User: The target is Tum1, a probable 3-mercaptopyruvate sulfurtransferase from Schizosaccharomyces pombe: MFSVGKKISFILPIKGVLQKLKDNAQKTVLLDATWYLPTDTKNGKKEYLESRLPGAQYFDIDEAKDHKNPLPHMLPPADEFASYVGKLGIDRNTNVIIYDRKGFFSSPRVFWTFKVFGHEHVFLFPNAFNAWKTEGLELETGEPRTPKPVVYEGAKLNKDLVASFDDIVKVIESPDAAGVHIVDARAHERFLGNVPESRPGLASGHIPTSINIPFTETTAAGITAPKPEEDLEKVFSSHGLTDKSVPIITSCGSGVTASVLFAALKECGFKDVRVYDESWSGYGKRANEDSSLLATGP

The starting design is a 107-residue minibinder: DATEVEMYIIMALWIFYLAAPYLDYGKYDTALQMINIALKYAHRAHELSKKYGHTDLAEAAKRLIEAIEKLLQAIELAMQGDPEKAQRYIEKALELAQRADEILEKS

Folding the sequences together gives this model.
Amino acid sequence: MFSVGKKISFILPIKGVLQKLKDNAQKTVLLDATWYLPTDTKNGKKEYLESRLPGAQYFDIDEAKDHKNPLPHMLPPADEFASYVGKLGIDRNTNVIIYDRKGFFSSPRVFWTFKVFGHEHVFLFPNAFNAWKTEGLELETGEPRTPKPVVYEGAKLNKDLVASFDDIVKVIESPDAAGVHIVDARAHERFLGNVPESRPGLASGHIPTSINIPFTETTAAGITAPKPEEDLEKVFSSHGLTDKSVPIITSCGSGVTASVLFAALKECGFKDVRVYDESWSGYGKRANEDSSLLATGP
Amino acid sequence: DATEVEMYIIMALWIFYLAAPYLDYGKYDTALQMINIALKYAHRAHELSKKYGHTDLAEAAKRLIEAIEKLLQAIELAMQGDPEKAQRYIEKALELAQRADEILEKS
């Protein structure tokens, strides 16, 4: 017999966003977290500068990072996170509502980043532009607002939300004793090891013991929104994820789509979910030099 | 219906409050653009509230239109080089917006 905790939804439809604005208009910030792969012809900052939801600030995951780490998109130091978001007018008490133009792609990475540094008033707004247009609401154009900077106090990395390489090694060395599921959000052919990685020096394959749930299995209409909770539960249960108390570590190429799985798992009430921030960008280099770290195939 | 009217009032209030920092920074063209959007929403809310018979929301929308018009006058005064008079109009605009906000909270 087990108990199920109450669901706390952080994924807001437009009516939920409007309710937040009604309740806390002066303490609510919209964040545009739009990001594209470097090979994409689109650029999130450029699109933000052309148009945005009214008053939205831009969160650049390629700027708000650990600049001393060569791996892509690694979490910044806590004081640099605090300085970055403070310049966006965000303090500890600010309600932060995050969207991206693809719908449900890069915004979960920013959501996870806020959670990691202890910001609890953070929410996701999937399919934001279509929902906005459907309600007949206008976009903001012209020069974006520059908010008055504020001090962000109390940012501290919550290790319960982040997995390290050492955490991964502990799982693969003693999988039964660890009792942790490692879930890979990458496309199936990358997981199998059937295609080369785009960056040189990375092994093709996956972390031993890991299971593959490509993040697109958790999304609807391409990647515009997450599936409804009952459909998400079916996705996870079909992969053997039914016990909400079992620890889960999500991984992907660089931590962006692993955060999509993080958000989907938390929406379904999974209690202990961490993101492996290095993901394949760090792990794949090690696995290329040490075959005991590499698995291929199903 | 009342949900649609409330949406336009919420949006108008939110954009109204977002515009104030642009005035403080002297970015009057941006502030004016935002305030004109807020005015469109407030007029739409007033129009629909009268159509649907929502008297409290119609009053909230009316107060908000008055607040936005005061803020437009403040922007014009600031652009003409009279920031002290503009500030007095800003204070009146905020008072009127607070009235609209209070009515919306009770709905």

Where does it sit?

Reply: Its first helix lies across a hydrophobic patch formed by the target's Leu18, Leu21, Leu30, Pro54, Trp132 and Leu137. Beside this runs a largely polar target loop, from Glu138 to Lys148, which the binder meets with helices 1 and 2. All structures and binding outcomes here come from computed predictions of the interface, not from measurement.

User: With the starting design as the template, what do the binder swaps Trp14→Met and Ile37→Arg do?

Reply: Predicted binding is much weaker. Trp14, in helix 1, rests against the target's Leu21, Ala25, Leu30 and Pro54, while Ile37, in helix 2, has no consistent partner. The mutant cannot be placed reliably, so its contacts are unknown. A slim methionine probably fills the patch less well than a broad indole ring, but the arginine may also contribute.

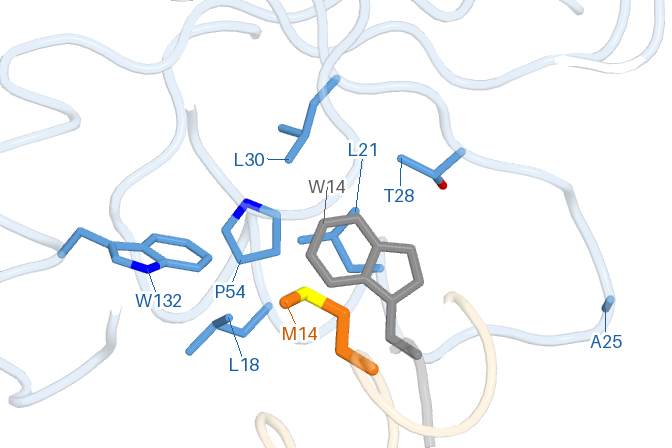
Trp14→Met, with the old side chain in gray, the new one in orange, and target residues including Leu21, Leu30 and Pro54 in blue. The close-ups each come from a single predicted structure, whose polar contacts are dashed; the text counts only contacts that most of the models share.

User: What about Tyr8→Val?

Reply: This mutant is predicted to bind far more weakly. Tyr8, in helix 1, only grazes the target's Glu135 and Leu137, yet with valine no dependable arrangement emerges. Such light contacts do not explain the loss, though valine's branched side chain may suit the helix poorly.

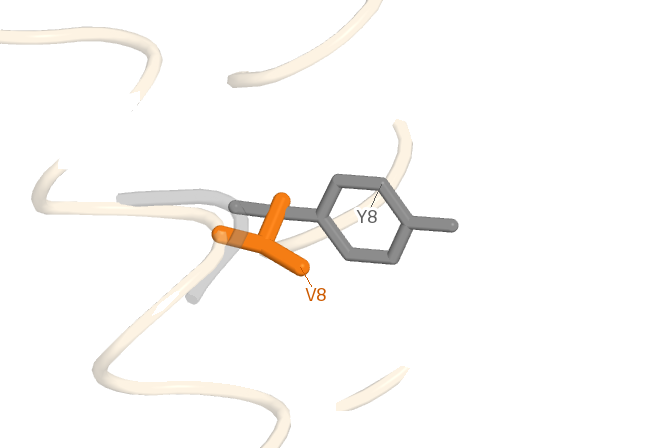
Tyr8→Val, with the old binder overlaid on the new pose and no target residue near enough to draw.

User: And Pro21→Trp together with Tyr22→Gly?

Reply: The pair weakens predicted binding sharply and leaves the binder's position uncertain. Both residues are in helix 1. Pro21 makes no lasting target contact, but Tyr22 lies against the target's Arg145 and hydrogen-bonds to its backbone. Glycine removes that side chain and tends to loosen helices, a plausible cause that cannot be separated from the added tryptophan.

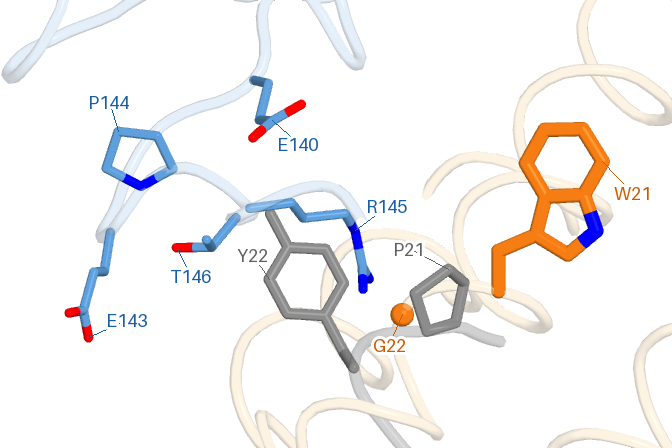
Pro21→Trp and Tyr22→Gly, with target Glu140 and Glu143 through Thr146.

User: How does Tyr25→Gln with Ile37→Leu fare?

Reply: Predicted binding is stronger, and this mutant becomes the template. In helix 1, Tyr25 leans on the target's Pro147 and Lys148, whereas Gln25 sits against Thr146 and hydrogen-bonds to its backbone. Leu37 reaches the target's Glu138, although binder Ile15 loses touch with target Pro54. An amide suits exposed loop backbone, and leucine's shape may fit better than isoleucine's, so either swap or both could be responsible.

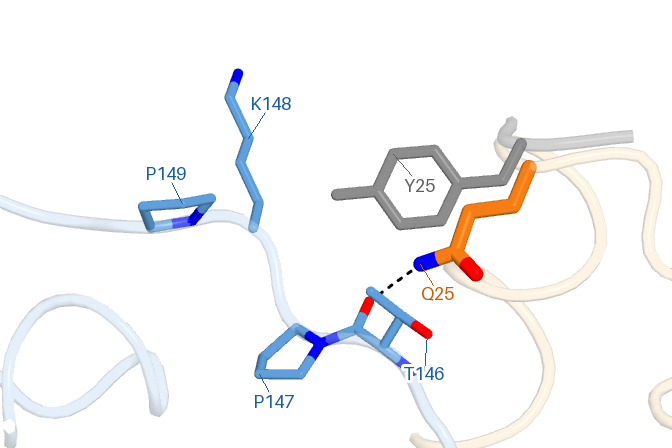
Tyr25→Gln, with target Thr146, Pro147, Lys148 and Pro149.

User: What happens with Asp24→Val?

Reply: Binding is predicted to be much weaker. Asp24, in helix 1, has no regular contact with the target, and the mutant has no trustworthy placement, so the contacts offer no explanation. The aspartate may help shape the binder near the end of that helix.

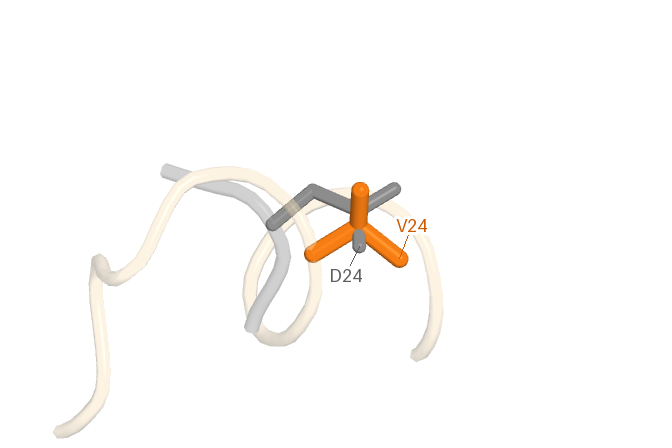
Asp24→Val, with no target residue close enough to show.

User: What comes of Ile10→Val plus Leu37→His?

Reply: Far weaker predicted binding. In the template, Ile10 of helix 1 nestles against the target's Leu18, Leu21 and Lys22, and Leu37 touches target Glu138. Where the mutant sits is unclear. Valine offers the hydrophobic patch one carbon fewer, and histidine replaces a nonpolar side chain with a polar ring. Either could spoil the fit.

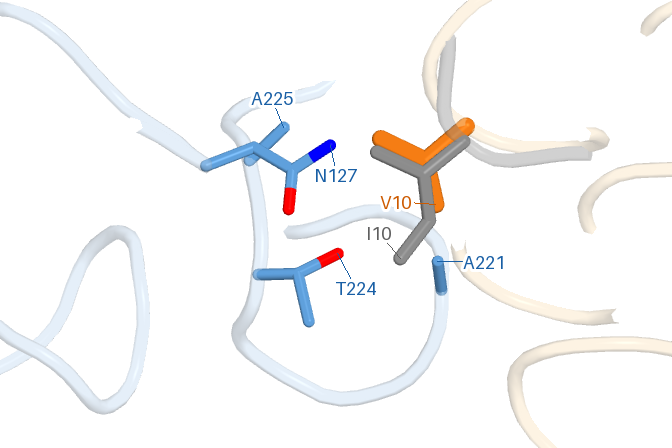
Ile10→Val, with the old binder overlaid on the new pose and target Asn127, Ala221, Thr224 and Ala225 drawn.

User: And Ile10→Leu with Gln25→Tyr?

Reply: Here too the prediction is much weaker binding, with no well-defined complex. The swaps reshape the side chain facing the target's Leu18, Leu21 and Lys22, and remove the amide that bonds to target Thr146. The starting design accommodates Tyr25, which casts suspicion on Leu10, but neither replacement of Ile10 is seen alone.

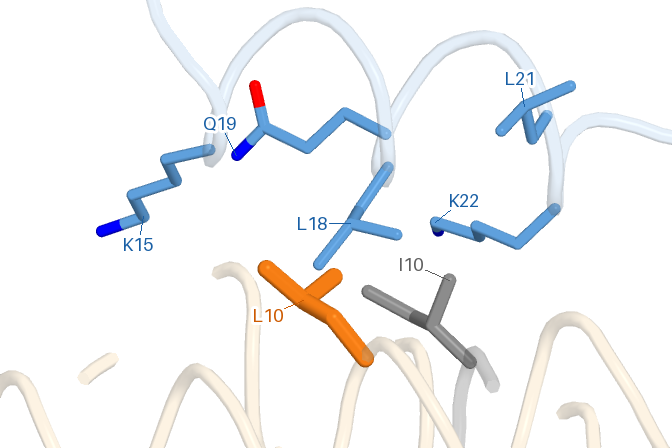
Ile10→Leu, with target Lys15, Leu18, Gln19, Leu21 and Lys22.

User: What do Ala2→Val and Pro21→Glu do?

Reply: They make predicted binding much stronger, and both enter the template. Neither old residue holds a steady target contact. Val2, in the binder's opening loop, touches the target's Leu18 and forms a backbone hydrogen bond to Lys15, while Glu21 makes a salt bridge with target Arg145.

Elsewhere, binder Trp14 hydrogen-bonds to the backbone of target Pro54, Ile15 regains that proline, and Tyr22 bonds to target Glu140. The binder gives up Glu6's salt bridge to target Lys22 and Tyr17's contact with target Gln26. Securing helix 1 near both ends may seat it better, though the share due to each swap is unknown.

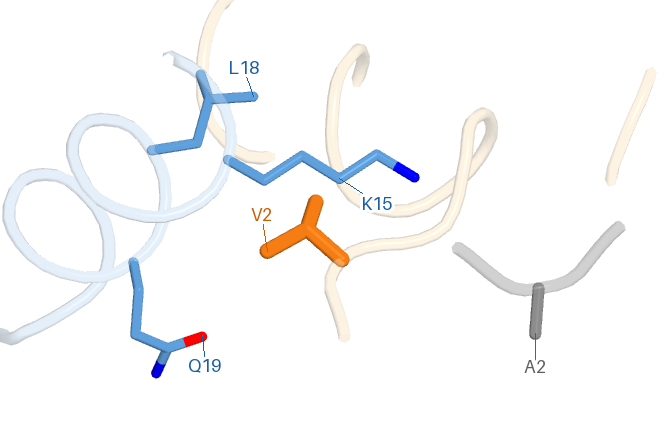
Ala2→Val, with the old binder overlaid on the new pose, beside target Lys15, Leu18 and Gln19.

User: How about Thr30→His?

Reply: Predicted binding is essentially unchanged, so the template keeps Thr30. This helix 2 residue just brushes the target's Thr141, Gly142 and Glu143. Histidine lies against the last two and hydrogen-bonds to Glu140 and the backbones of Thr141 and Glu143. Binder Glu6 also recovers its salt bridge, but binder Lys27 loses contacts with target Glu143 and Thr146. The gains and losses may cancel.

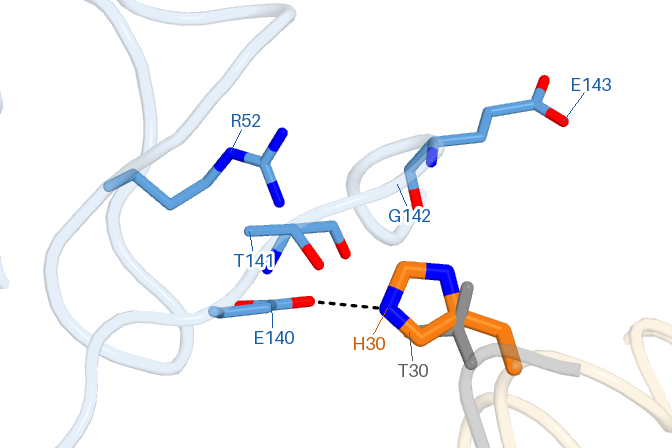
Thr30→His, with target Arg52 and Glu140 through Glu143.

User: What is the effect of Gln33→Tyr?

Reply: Predicted binding is weaker. Gln33, in helix 2, hydrogen-bonds to the target's Thr141, and tyrosine bonds to Glu138 instead. Binder Lys27 again loses contacts with target Glu143 and Thr146, while binder Trp14 trades target Thr28 for Ala25. The flexible amide seems to suit this loop better than a bulky ring.

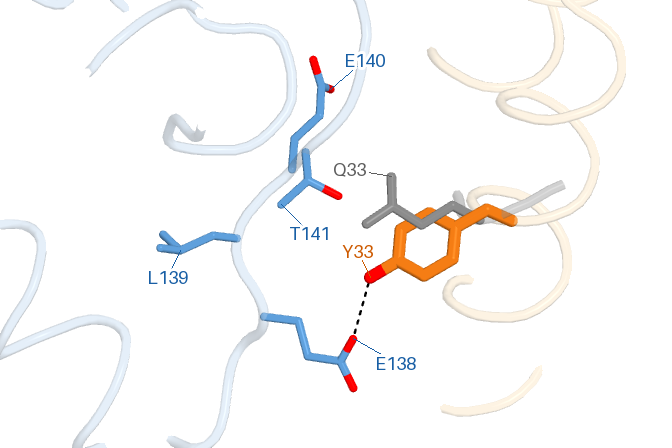
Gln33→Tyr, with target Glu138, Leu139, Glu140 and Thr141.

User: And Thr30→Glu?

Reply: The mutant's predicted binding is about level with the template's, and the swap is not kept. In place of threonine's light touch, glutamate puts a negative charge near the target's Glu143. Binder Glu21 gains packing against target Arg145, and Tyr22 bonds to the backbone of target Glu143, while some other packing along the loop is lost. Those gains may offset any repulsion.

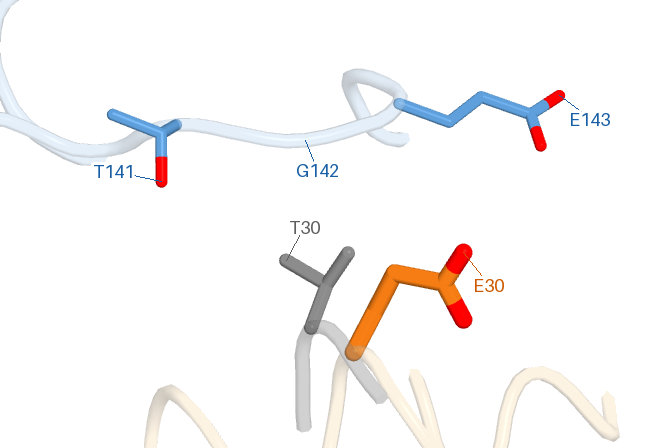
Thr30→Glu, with target Thr141, Gly142 and Glu143.

User: What does Thr30→Arg give?

Reply: Stronger predicted binding, so Arg30 joins the template. Like histidine, it lies along the target's Gly142 and Glu143 and bonds to the backbones of Thr141 and Glu143. It also forms a salt bridge with target Glu140, and binder Lys27 keeps its contacts. That combination probably sets it apart from histidine and glutamate, despite the nearby positive charge of target Arg52.

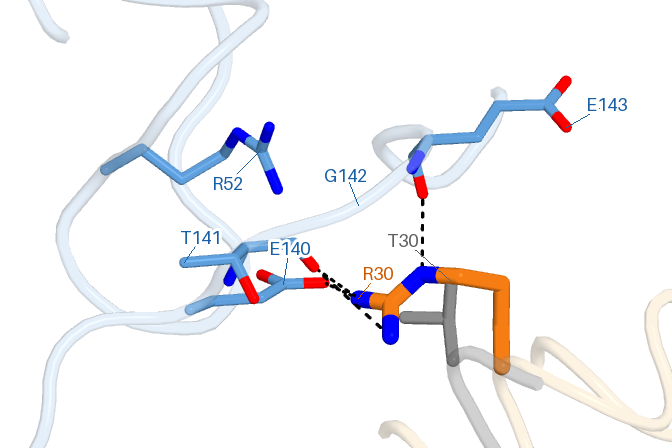
Thr30→Arg, with target Arg52 and Glu140 through Glu143.

User: How does Ile15→Trp fare?

Reply: Predicted binding becomes far weaker. Ile15, in helix 1, touches only the target's Pro54, while tryptophan also reaches Glu138, Leu139 and Glu140. However, binder Met11, Trp14 and Tyr22 lose their packing against target Leu18, Leu30 and Pro144, respectively. The large ring appears to make its extra contacts at the expense of its neighbors' fit.

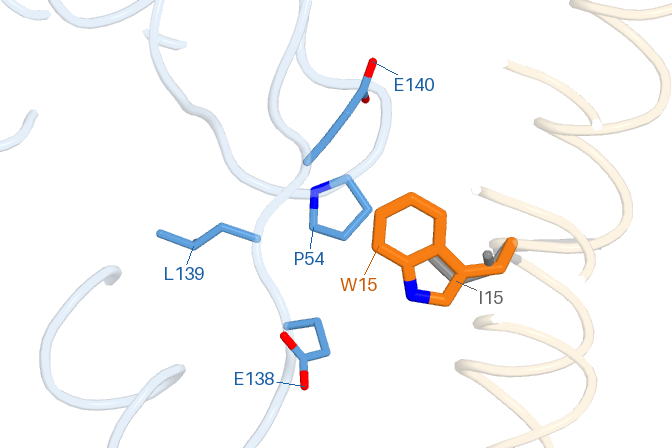
Ile15→Trp, with target Pro54, Glu138, Leu139 and Glu140.

User: What about Lys40→Leu?

Reply: Much weaker binding is predicted. Lys40, in helix 2, forms a salt bridge with the target's Glu138. Leucine cannot pair with that charge, and the mutant has no reliable docking position, which suggests that the bridge helps hold the binder in place.

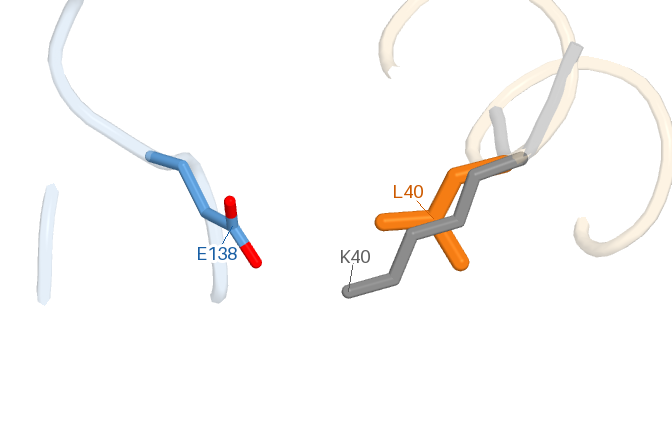
Lys40→Leu, with target Glu138.

User: Which design comes out best overall?

Reply: The template carrying Ala2→Val, Pro21→Glu, Tyr25→Gln, Thr30→Arg and Ile37→Leu. Its interface is confidently modelled, and its predicted binding is much stronger than the starting design's.

Its sequence is: DVTEVEMYIIMALWIFYLAAEYLDQGKYDRALQMINLALKYAHRAHELSKKYGHTDLAEAAKRLIEAIEKLLQAIELAMQGDPEKAQRYIEKALELAQRADEILEKS

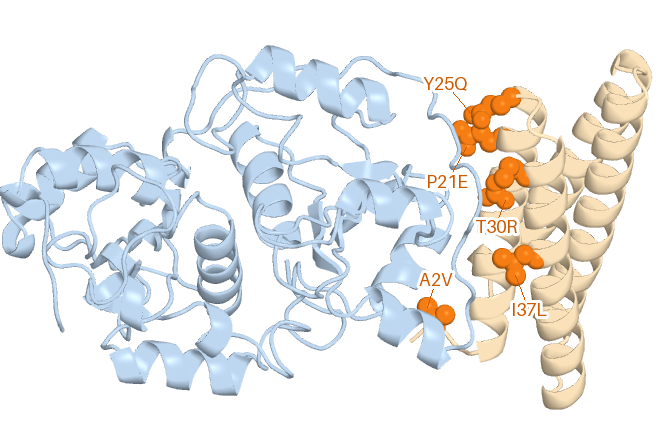
The whole final complex, with the target in pale blue, the binder in pale orange, and side chains that differ from the start as orange spheres.

User: So what does this target want from a binder?

Reply: The predictions favor a closely fitted nonpolar face over the target's hydrophobic patch, supplied by binder Val2, Met7, Ile10, Met11, Trp14 and Ile15. Along the target loop they favor complementary charges: binder Lys40 against Glu138, Arg30 against Glu140, and Glu21 against Arg145. Binder Tyr22, Gln25 and Gln33 add hydrogen bonds to that loop, and Leu37 adds packing. Single swaps support Ile15, Arg30, Gln33 and Lys40, while the other preferences rest on paired swaps or modelled contacts alone.

The predictions disfavor bulky rings at binder positions 15 and 33, leucine in place of the charge at 40, and valine at 8 or 24, even though those two positions make little or no target contact. Less certainly, they argue against reshaping Ile10 or removing the rings of Trp14 and Tyr22.